Biochemist: How does a binder grip a surface where aromatic rings, charged side chains and exposed backbone lie side by side? Each needs a different kind of partner, and this site on a DUF488 domain-containing protein from Nitrososphaeria has them all.

The target sequence is: MTIYTDSLTNLSRYKSDYYRIAVSATLPFELQHKMDAWFYDLSPSKSLTDKFERDELDINEYTDLYQKEMSATPAISNIKWIKDYSRRNDVVLLCYEPENMNKCHRHILKQLIENS

The starting minibinder, 94 residues long, is: NSESDAGESPEAKAARRARFAAHQVEQRGPNTPPAVKALAAERLVRLFAKPRGEREDLKRQIRELLKDDPDLVDGLDRMIEAAEEEEAEEEAAQ

Here is the predicted structure of the unmutated complex.
């Protein structure tokens, strides 16, 4: 089966045949009850996000540091869980950035899961 | 038949909401023992299976079980309120 990535603003595109996982640091309560899971430990730390938003890191440095954050518990355990679940189920990883943002962690996370 | 979420059965919605809430209890309840978390998760399953107006006793039990994690309690209360607002809107649209 397939791991998809999208913006939380497009949640209505995904129905109960998708396992809808929020990977944002925050999630409005009105979206929480529409989700299958929220794994906030798969979002980048505030420190990493702040550095990237201040242009203190390029995309390669950001990607490397995010991958290091995801190599620790509990993130690594959640990645393995999603990998195993996605073998038989369609999964969508959702966060706030627009669907065309190549810099969003959800795209890096998708690749980490697929390569794990 | 994988129809829209508007066609999702009440039982499926209840199960999804309970599953989400149980994940939150596990992740965010650092001061609540695992056995107590299991009791809270069981009550969350029963809560979402009940009609909207019949949930107050279970809400009170869940709050008492999770009282050592007040941010978790607040988050669960707000998520349940949001679900109940959607239920009320769906009922009014019938």
């Amino acid at each position: 089966m397939t791991i998809y990535t999208d913006s939380l603003t497009n949640l209505s595109r995904y129905k109960s045949d998708y396992y809808r996982i929020a990977v944002s640091a925050t999630l409005p309560f009105e979206l929480q009850h529409k989700m299958d899971a929220w794994f906030y430990d798969l979002s980048p730390s505030k420190s990493l996000t702040d550095k990237f938003e201040r242009d203190e890191l390029d995309i390669n440095e950001y990607t490397d540091l995010y991958q290091k954050e995801m190599s620790a518990t509990p993130a690594i355990s959640n990645i393995k869980w999603i990998k195993d679940y996605s073998r038989r189920n369609d999964v969508v990883l959702l966060c706030y950035e627009p669907e065309n943002m190549n810099k969003c962690h959800r795209h890096i996370l998708k690749q980490l899961i697929e390569n794990s | 038949n994988s129809e829209s979420d508007a066609g999702e059965s009440p039982e499926a919605k209840a199960a999804r909401r309970a599953r989400f809430a149980a994940h939150q209890v596990e992740q965010r309840g650092p001061n609540t023992p695992p056995a107590v978390k299991a009791l809270a998760a069981e009550r969350l399953v029963r809560l979402f299976a009940k009609p909207r107006g019949e949930r107050e006793d279970l809400k009170r039990q869940i709050r008492e079980l999770l009282k050592d994690d007040p941010d978790l309690v607040d988050g669960l209360d707000r998520m349940i309120e949001a679900a109940e607002e959607e239920e009320a809107e769906e009922e009014a649209a019938q």

Structural biologist: It has to cover the greasy parts while replacing the hydrogen bonds that polar groups give up when water leaves. Every structure and effect we discuss is predicted, with no binding measurements involved.

Biochemist: What does the binder swap F20M do?

Structural biologist: The modelled interface deteriorates sharply. Phe20, in the binder's first helix, lies against the target's Leu27, Gln32 and the stretch from Met35 to Trp38. With methionine, no reliable binding arrangement emerges. A flexible chain probably cannot replace the broad, rigid ring.

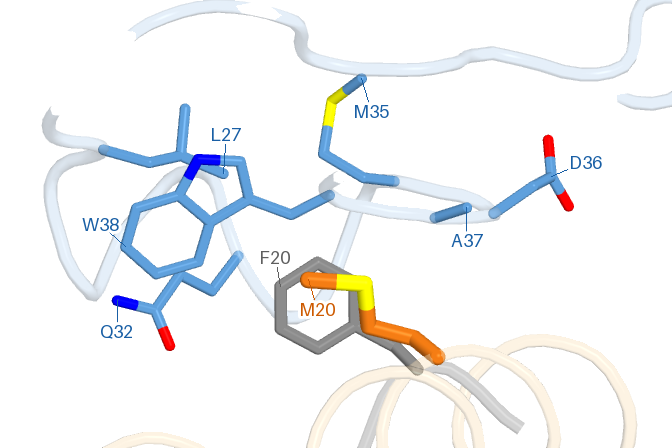
F20M beside target Leu27, Gln32 and Met35 to Trp38, with the old side chain gray, the new one orange and target residues blue. These views use one predicted model apiece and draw its polar contacts as dashes; the text goes by what most predictions agree on, which may be fewer bonds.

Biochemist: And R78K, in the fourth helix?

Structural biologist: That mutant comes out ahead in the prediction and becomes the parent, the design on which further swaps are made. Arginine and lysine both rest against target Phe29, so the contacts don't explain the gain.

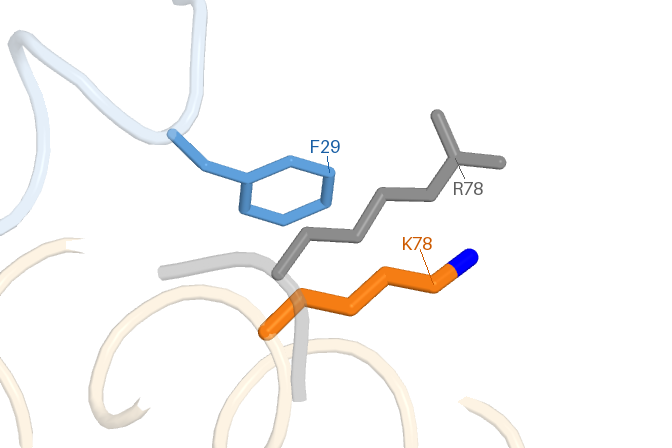
R78K beside target Phe29.

Biochemist: What about A21G, in the first helix?

Structural biologist: The modelled interface improves, and the swap is kept. Neither residue makes lasting contact with the target, and binder Arg17 loses a hydrogen bond to the backbone of target His33, so the cause is unclear.

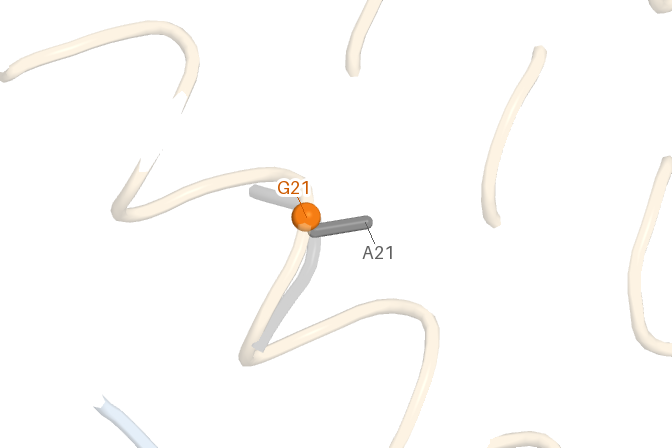
A21G, with no target residue near enough to draw.

Biochemist: How does Q24N fare?

Structural biologist: It falls far behind in the prediction. The parent's Gln24, in the first helix, only grazes target Trp38 and Tyr40, yet shortening it by one carbon leaves the binder's placement uncertain. Such light contacts don't account for so large an effect.

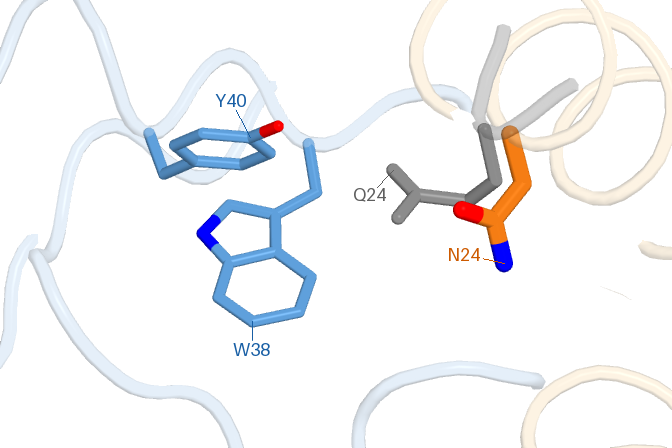
Q24N near target Trp38 and Tyr40.

Biochemist: And A83I?

Structural biologist: It is predicted to weaken binding greatly. Ala83, in the binder's fourth helix, sits against target His33, and the mutant has no dependable docked structure. I suspect there is too little room for a branched side chain.

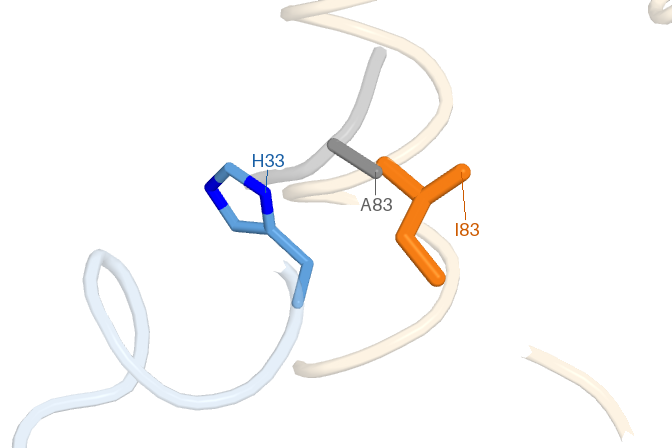
A83I beside target His33.

Biochemist: What happens with F20Y+E86D?

Structural biologist: The pair comes out far behind, with no convincing model of the complex. Tyrosine adds a hydroxyl to the binder's closely surrounded Phe20. Aspartate shortens the fourth helix's Glu86, which touches target His33 and forms a salt bridge with target Lys34. Either swap, or both, could be responsible.

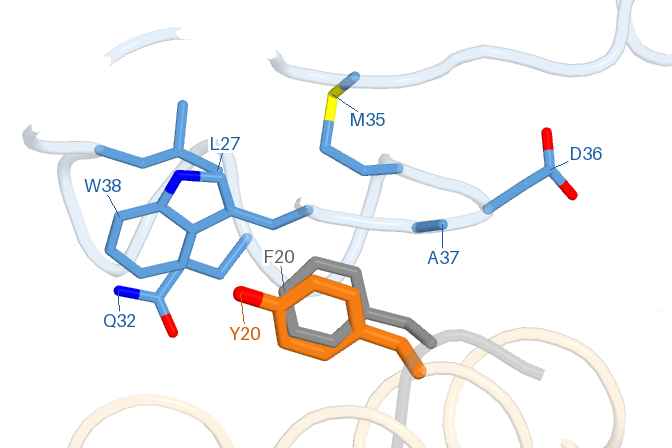
F20Y among target Leu27, Gln32 and Met35 to Trp38.

Biochemist: And N1E+H23R?

Structural biologist: The modelled interface deteriorates badly. Binder position 1 has no stable contact either way. His23, in the first helix, hydrogen-bonds to target Tyr19 and nestles against target Ala37, Phe39 and Trp81, whereas arginine retains only Phe39. Salt bridges from binder Glu8 to target Arg20 and from binder Arg19 to target Asp36 also vanish. That points toward H23R, though the swaps aren't separated.

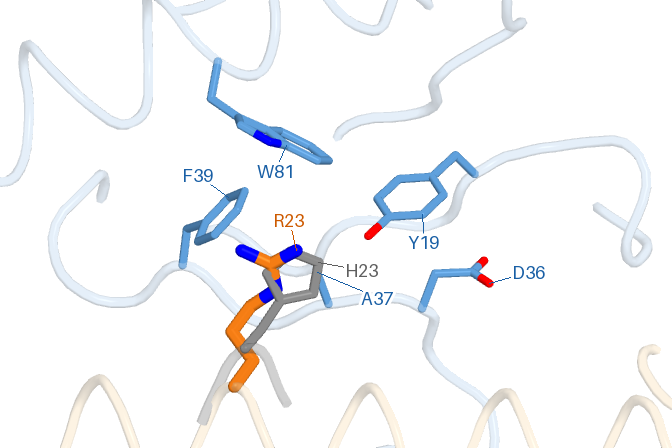
H23R with target Tyr19, Ala37, Phe39 and Trp81.

Biochemist: What does E8M do in the binder's N-terminal loop?

Structural biologist: It is predicted to strengthen binding greatly, giving a new parent. Glutamate touches target Ser16 and pairs with target Arg20; methionine gives up that salt bridge and lies along target Lys15 and Ser16. Binder Asn1 gains a backbone hydrogen bond to target Lys34, while binder Ser4 gains one to target Lys15 and meets target Leu11. The binder's Arg16, Phe20 and Gln27 lose some contact, but a better-seated loop seems to outweigh that.

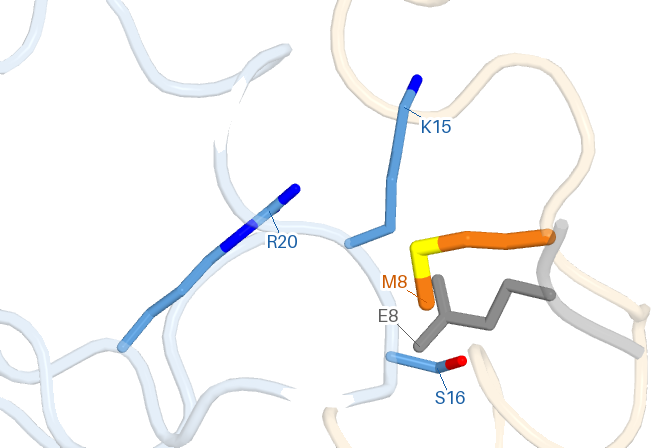
E8M beside target Lys15, Ser16 and Arg20.

Biochemist: How about H23Y?

Structural biologist: This mutant ends up far behind in the prediction and cannot be placed with confidence. The parent's histidine bonds to target Tyr19 while fitting against target Ala37, Phe39 and Trp81. Tyrosine, like arginine, may be too long to do both.

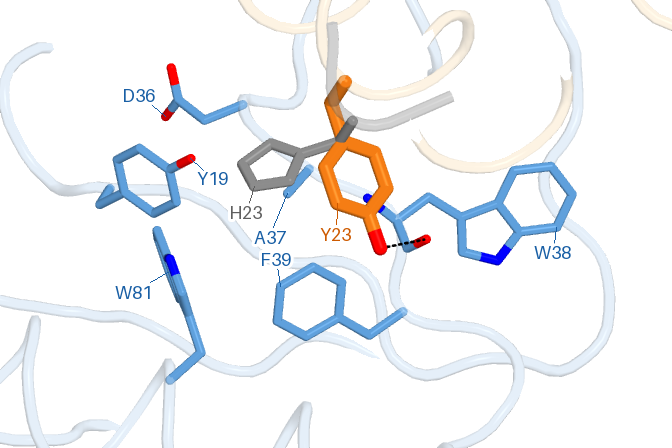
H23Y among target Tyr19, Ala37, Phe39 and Trp81.

Biochemist: And E3D?

Structural biologist: The prediction is essentially unchanged, so the parent stays. Glu3, in the binder's loop, just brushes target Ser12 and Lys15. Aspartate makes a backbone hydrogen bond to that lysine, without evident benefit.

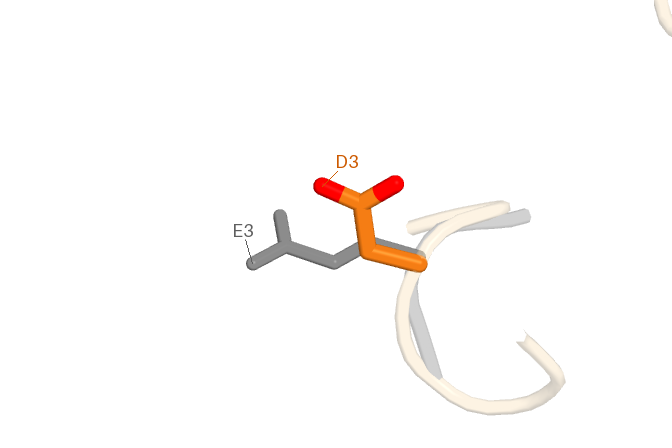
E3D, with no target residue close enough to show.

Biochemist: What comes of S4D+Q61E?

Structural biologist: The modelled interface improves, and both swaps carry forward. In the binder's loop, Asp4 keeps serine's contact with target Leu11 and its backbone hydrogen bond to target Arg20, though not the one to target Lys15. It also turns a hydrogen bond with target Lys34 into a salt bridge. Position 61, in the third helix, makes no steady contact in either form. The new charge pair is the likelier cause, but neither swap appears alone.

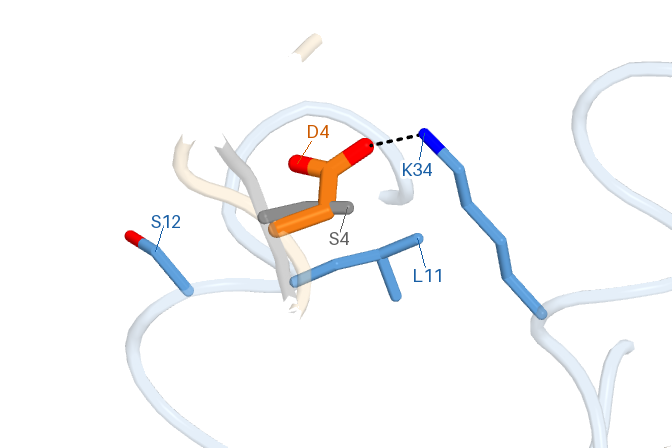
S4D beside target Leu11, Ser12 and Lys34.

Biochemist: What does M8E do in this parent?

Structural biologist: Restoring glutamate is predicted to weaken binding severely. The salt bridge to target Arg20 returns, but the contact with target Lys15 goes. Binder Asn1 loses its bond to target Lys34, and binder Asp4 loses target Leu11 and its backbone bond to target Arg20. This supports the idea that methionine helps seat the whole loop.

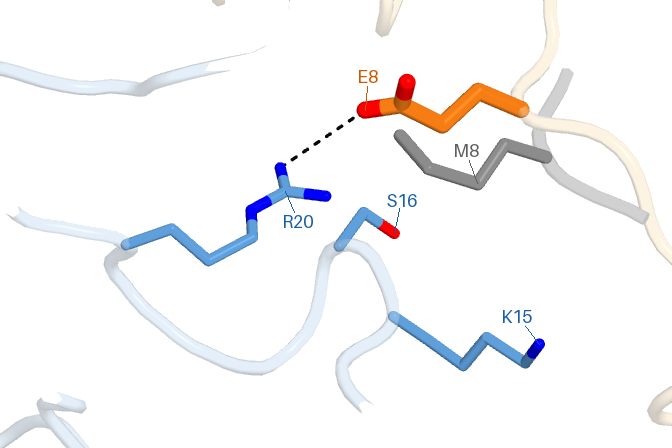
M8E with target Lys15, Ser16 and Arg20.

Biochemist: And D4Y+R28K?

Structural biologist: That mutant comes out behind in the prediction. Binder Tyr4 adds contacts with target Ser12 and Leu31 but forfeits the salt bridge to target Lys34, which binder Asp5 picks up. Position 28, in the first helix, leans on target Tyr40 either way. Charge may matter more than bulk at position 4, although R28K could contribute.

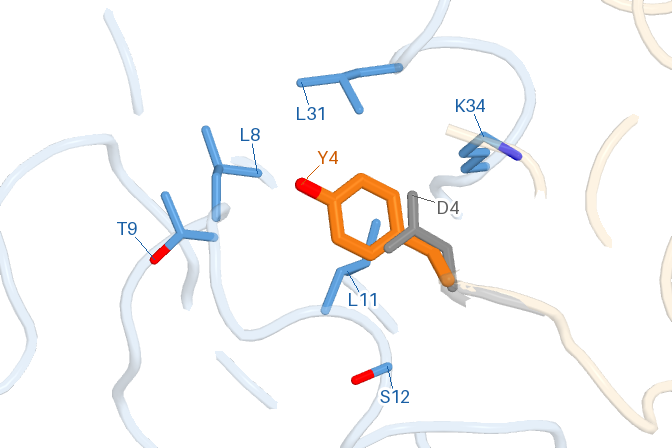
D4Y near target Leu11, Ser12, Leu31 and Lys34.

Biochemist: What about R17F?

Structural biologist: The modelled interface deteriorates steeply, leaving no trustworthy arrangement. Arg17, in the binder's first helix, both lies against target His33 and hydrogen-bonds to it. A phenyl ring cannot make that bond, which may explain the loss.

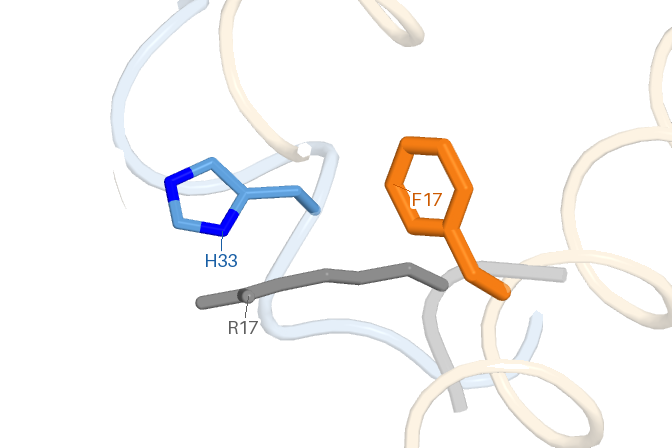
R17F beside target His33.

Biochemist: How does R19H do, on the same helix?

Structural biologist: It trails the parent by a wide margin in the prediction. Binder Arg19 touches target Tyr19 and forms a salt bridge with target Asp36. Histidine touches both and hydrogen-bonds to the tyrosine, but the bridge is gone, and binder Asn1 and Asp4 lose contacts too. New contacts from binder His23 and Arg28 to target Trp38 apparently don't compensate.

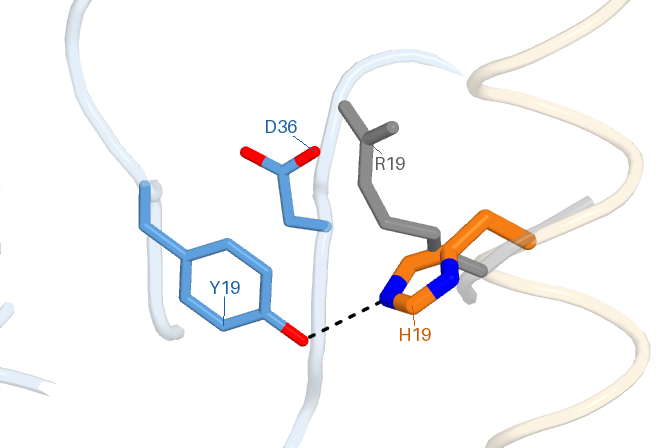
R19H with target Tyr19 and Asp36.

Biochemist: And R16K?

Structural biologist: Binding is predicted to weaken greatly, and the complex has no well-defined structure. Arg16, in the binder's first helix, hydrogen-bonds to the backbone of target Lys15 and Tyr18, pairs with target Asp36, and touches target Arg20, Lys34 and Met35. Lysine keeps the charge but presumably cannot bond in as many directions as the flat guanidinium group.

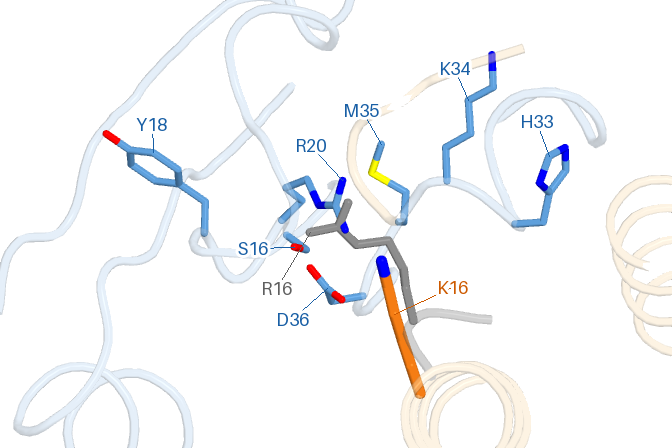
R16K among target Tyr18, Arg20, Lys34, Met35 and Asp36.

Biochemist: What about Q24E+A83V?

Structural biologist: It comes out far behind in the prediction, with no reliable docking. Binder Gln24 only skims target Trp38, while binder Ala83 meets target His33. Valine may crowd that histidine, as suspected for isoleucine, but position 24 is sensitive too, so the blame can't be assigned.

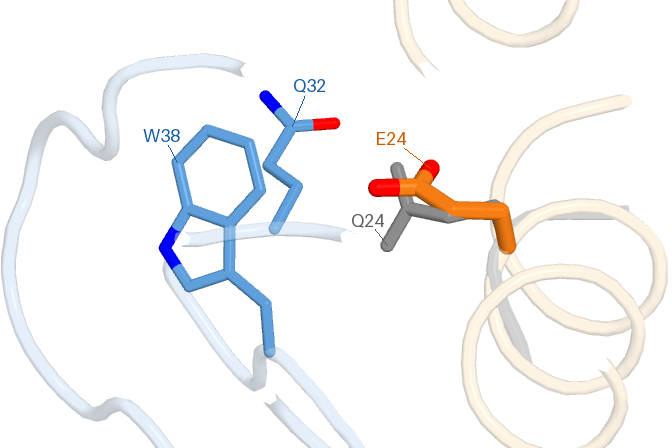
Q24E, laid onto the parent's pose, near target Gln32 and Trp38.

Biochemist: And R19D?

Structural biologist: The modelled interface deteriorates drastically, and the binder finds no clear position. Aspartate puts a negative charge where arginine pairs with target Asp36 and touches target Tyr19. Together with R19H, this suggests a need for a long, positive side chain.

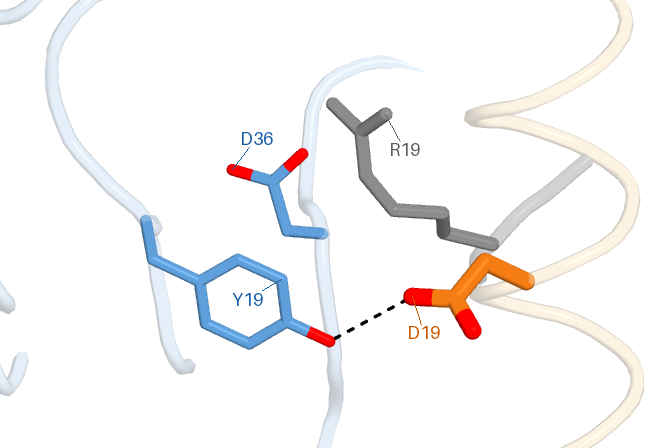
R19D beside target Tyr19 and Asp36.

Biochemist: Which design is best overall?

Structural biologist: The one carrying S4D+E8M+A21G+Q61E+R78K. It comes out far ahead of the start, with a confidently predicted interface.

Its sequence is: NSEDDAGMSPEAKAARRARFGAHQVEQRGPNTPPAVKALAAERLVRLFAKPRGEREDLKREIRELLKDDPDLVDGLDKMIEAAEEEEAEEEAAQ

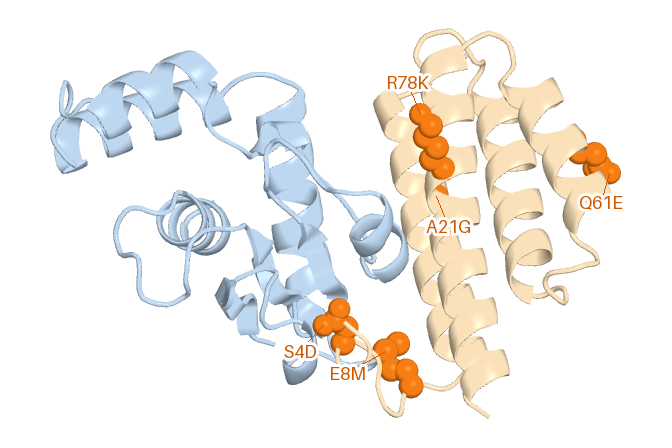
The final complex, with the target pale blue, the binder pale orange and side chains that differ from the start as orange spheres.

Biochemist: So what does this target want from a binder?

Structural biologist: The predictions favor keeping the core of the binder's first helix. That means Phe20 against the target stretch from Met35 to Trp38, a compact His23 bonding to target Tyr19, Arg16 and Arg19 pairing with target Asp36, and Arg17 on target His33. They also prefer the binder's Gly21 and Gln24, for reasons the contacts leave open.

In the binder's loop, they favor methionine at position 8, along target Lys15 and Ser16, and probably aspartate at position 4, facing target Lys34. On the fourth helix, they favor Lys78 against target Phe29 and a small Ala83 beside target His33, with weaker evidence for keeping Glu86.

They argue against extra bulk at binder positions 23 and 83, glutamate at 8, and losing the positive charge at 19. Similar chemistry is no guarantee either: lysine for arginine is predicted to strengthen binding at position 78, but to weaken it greatly at 16, where arginine holds a network of hydrogen bonds.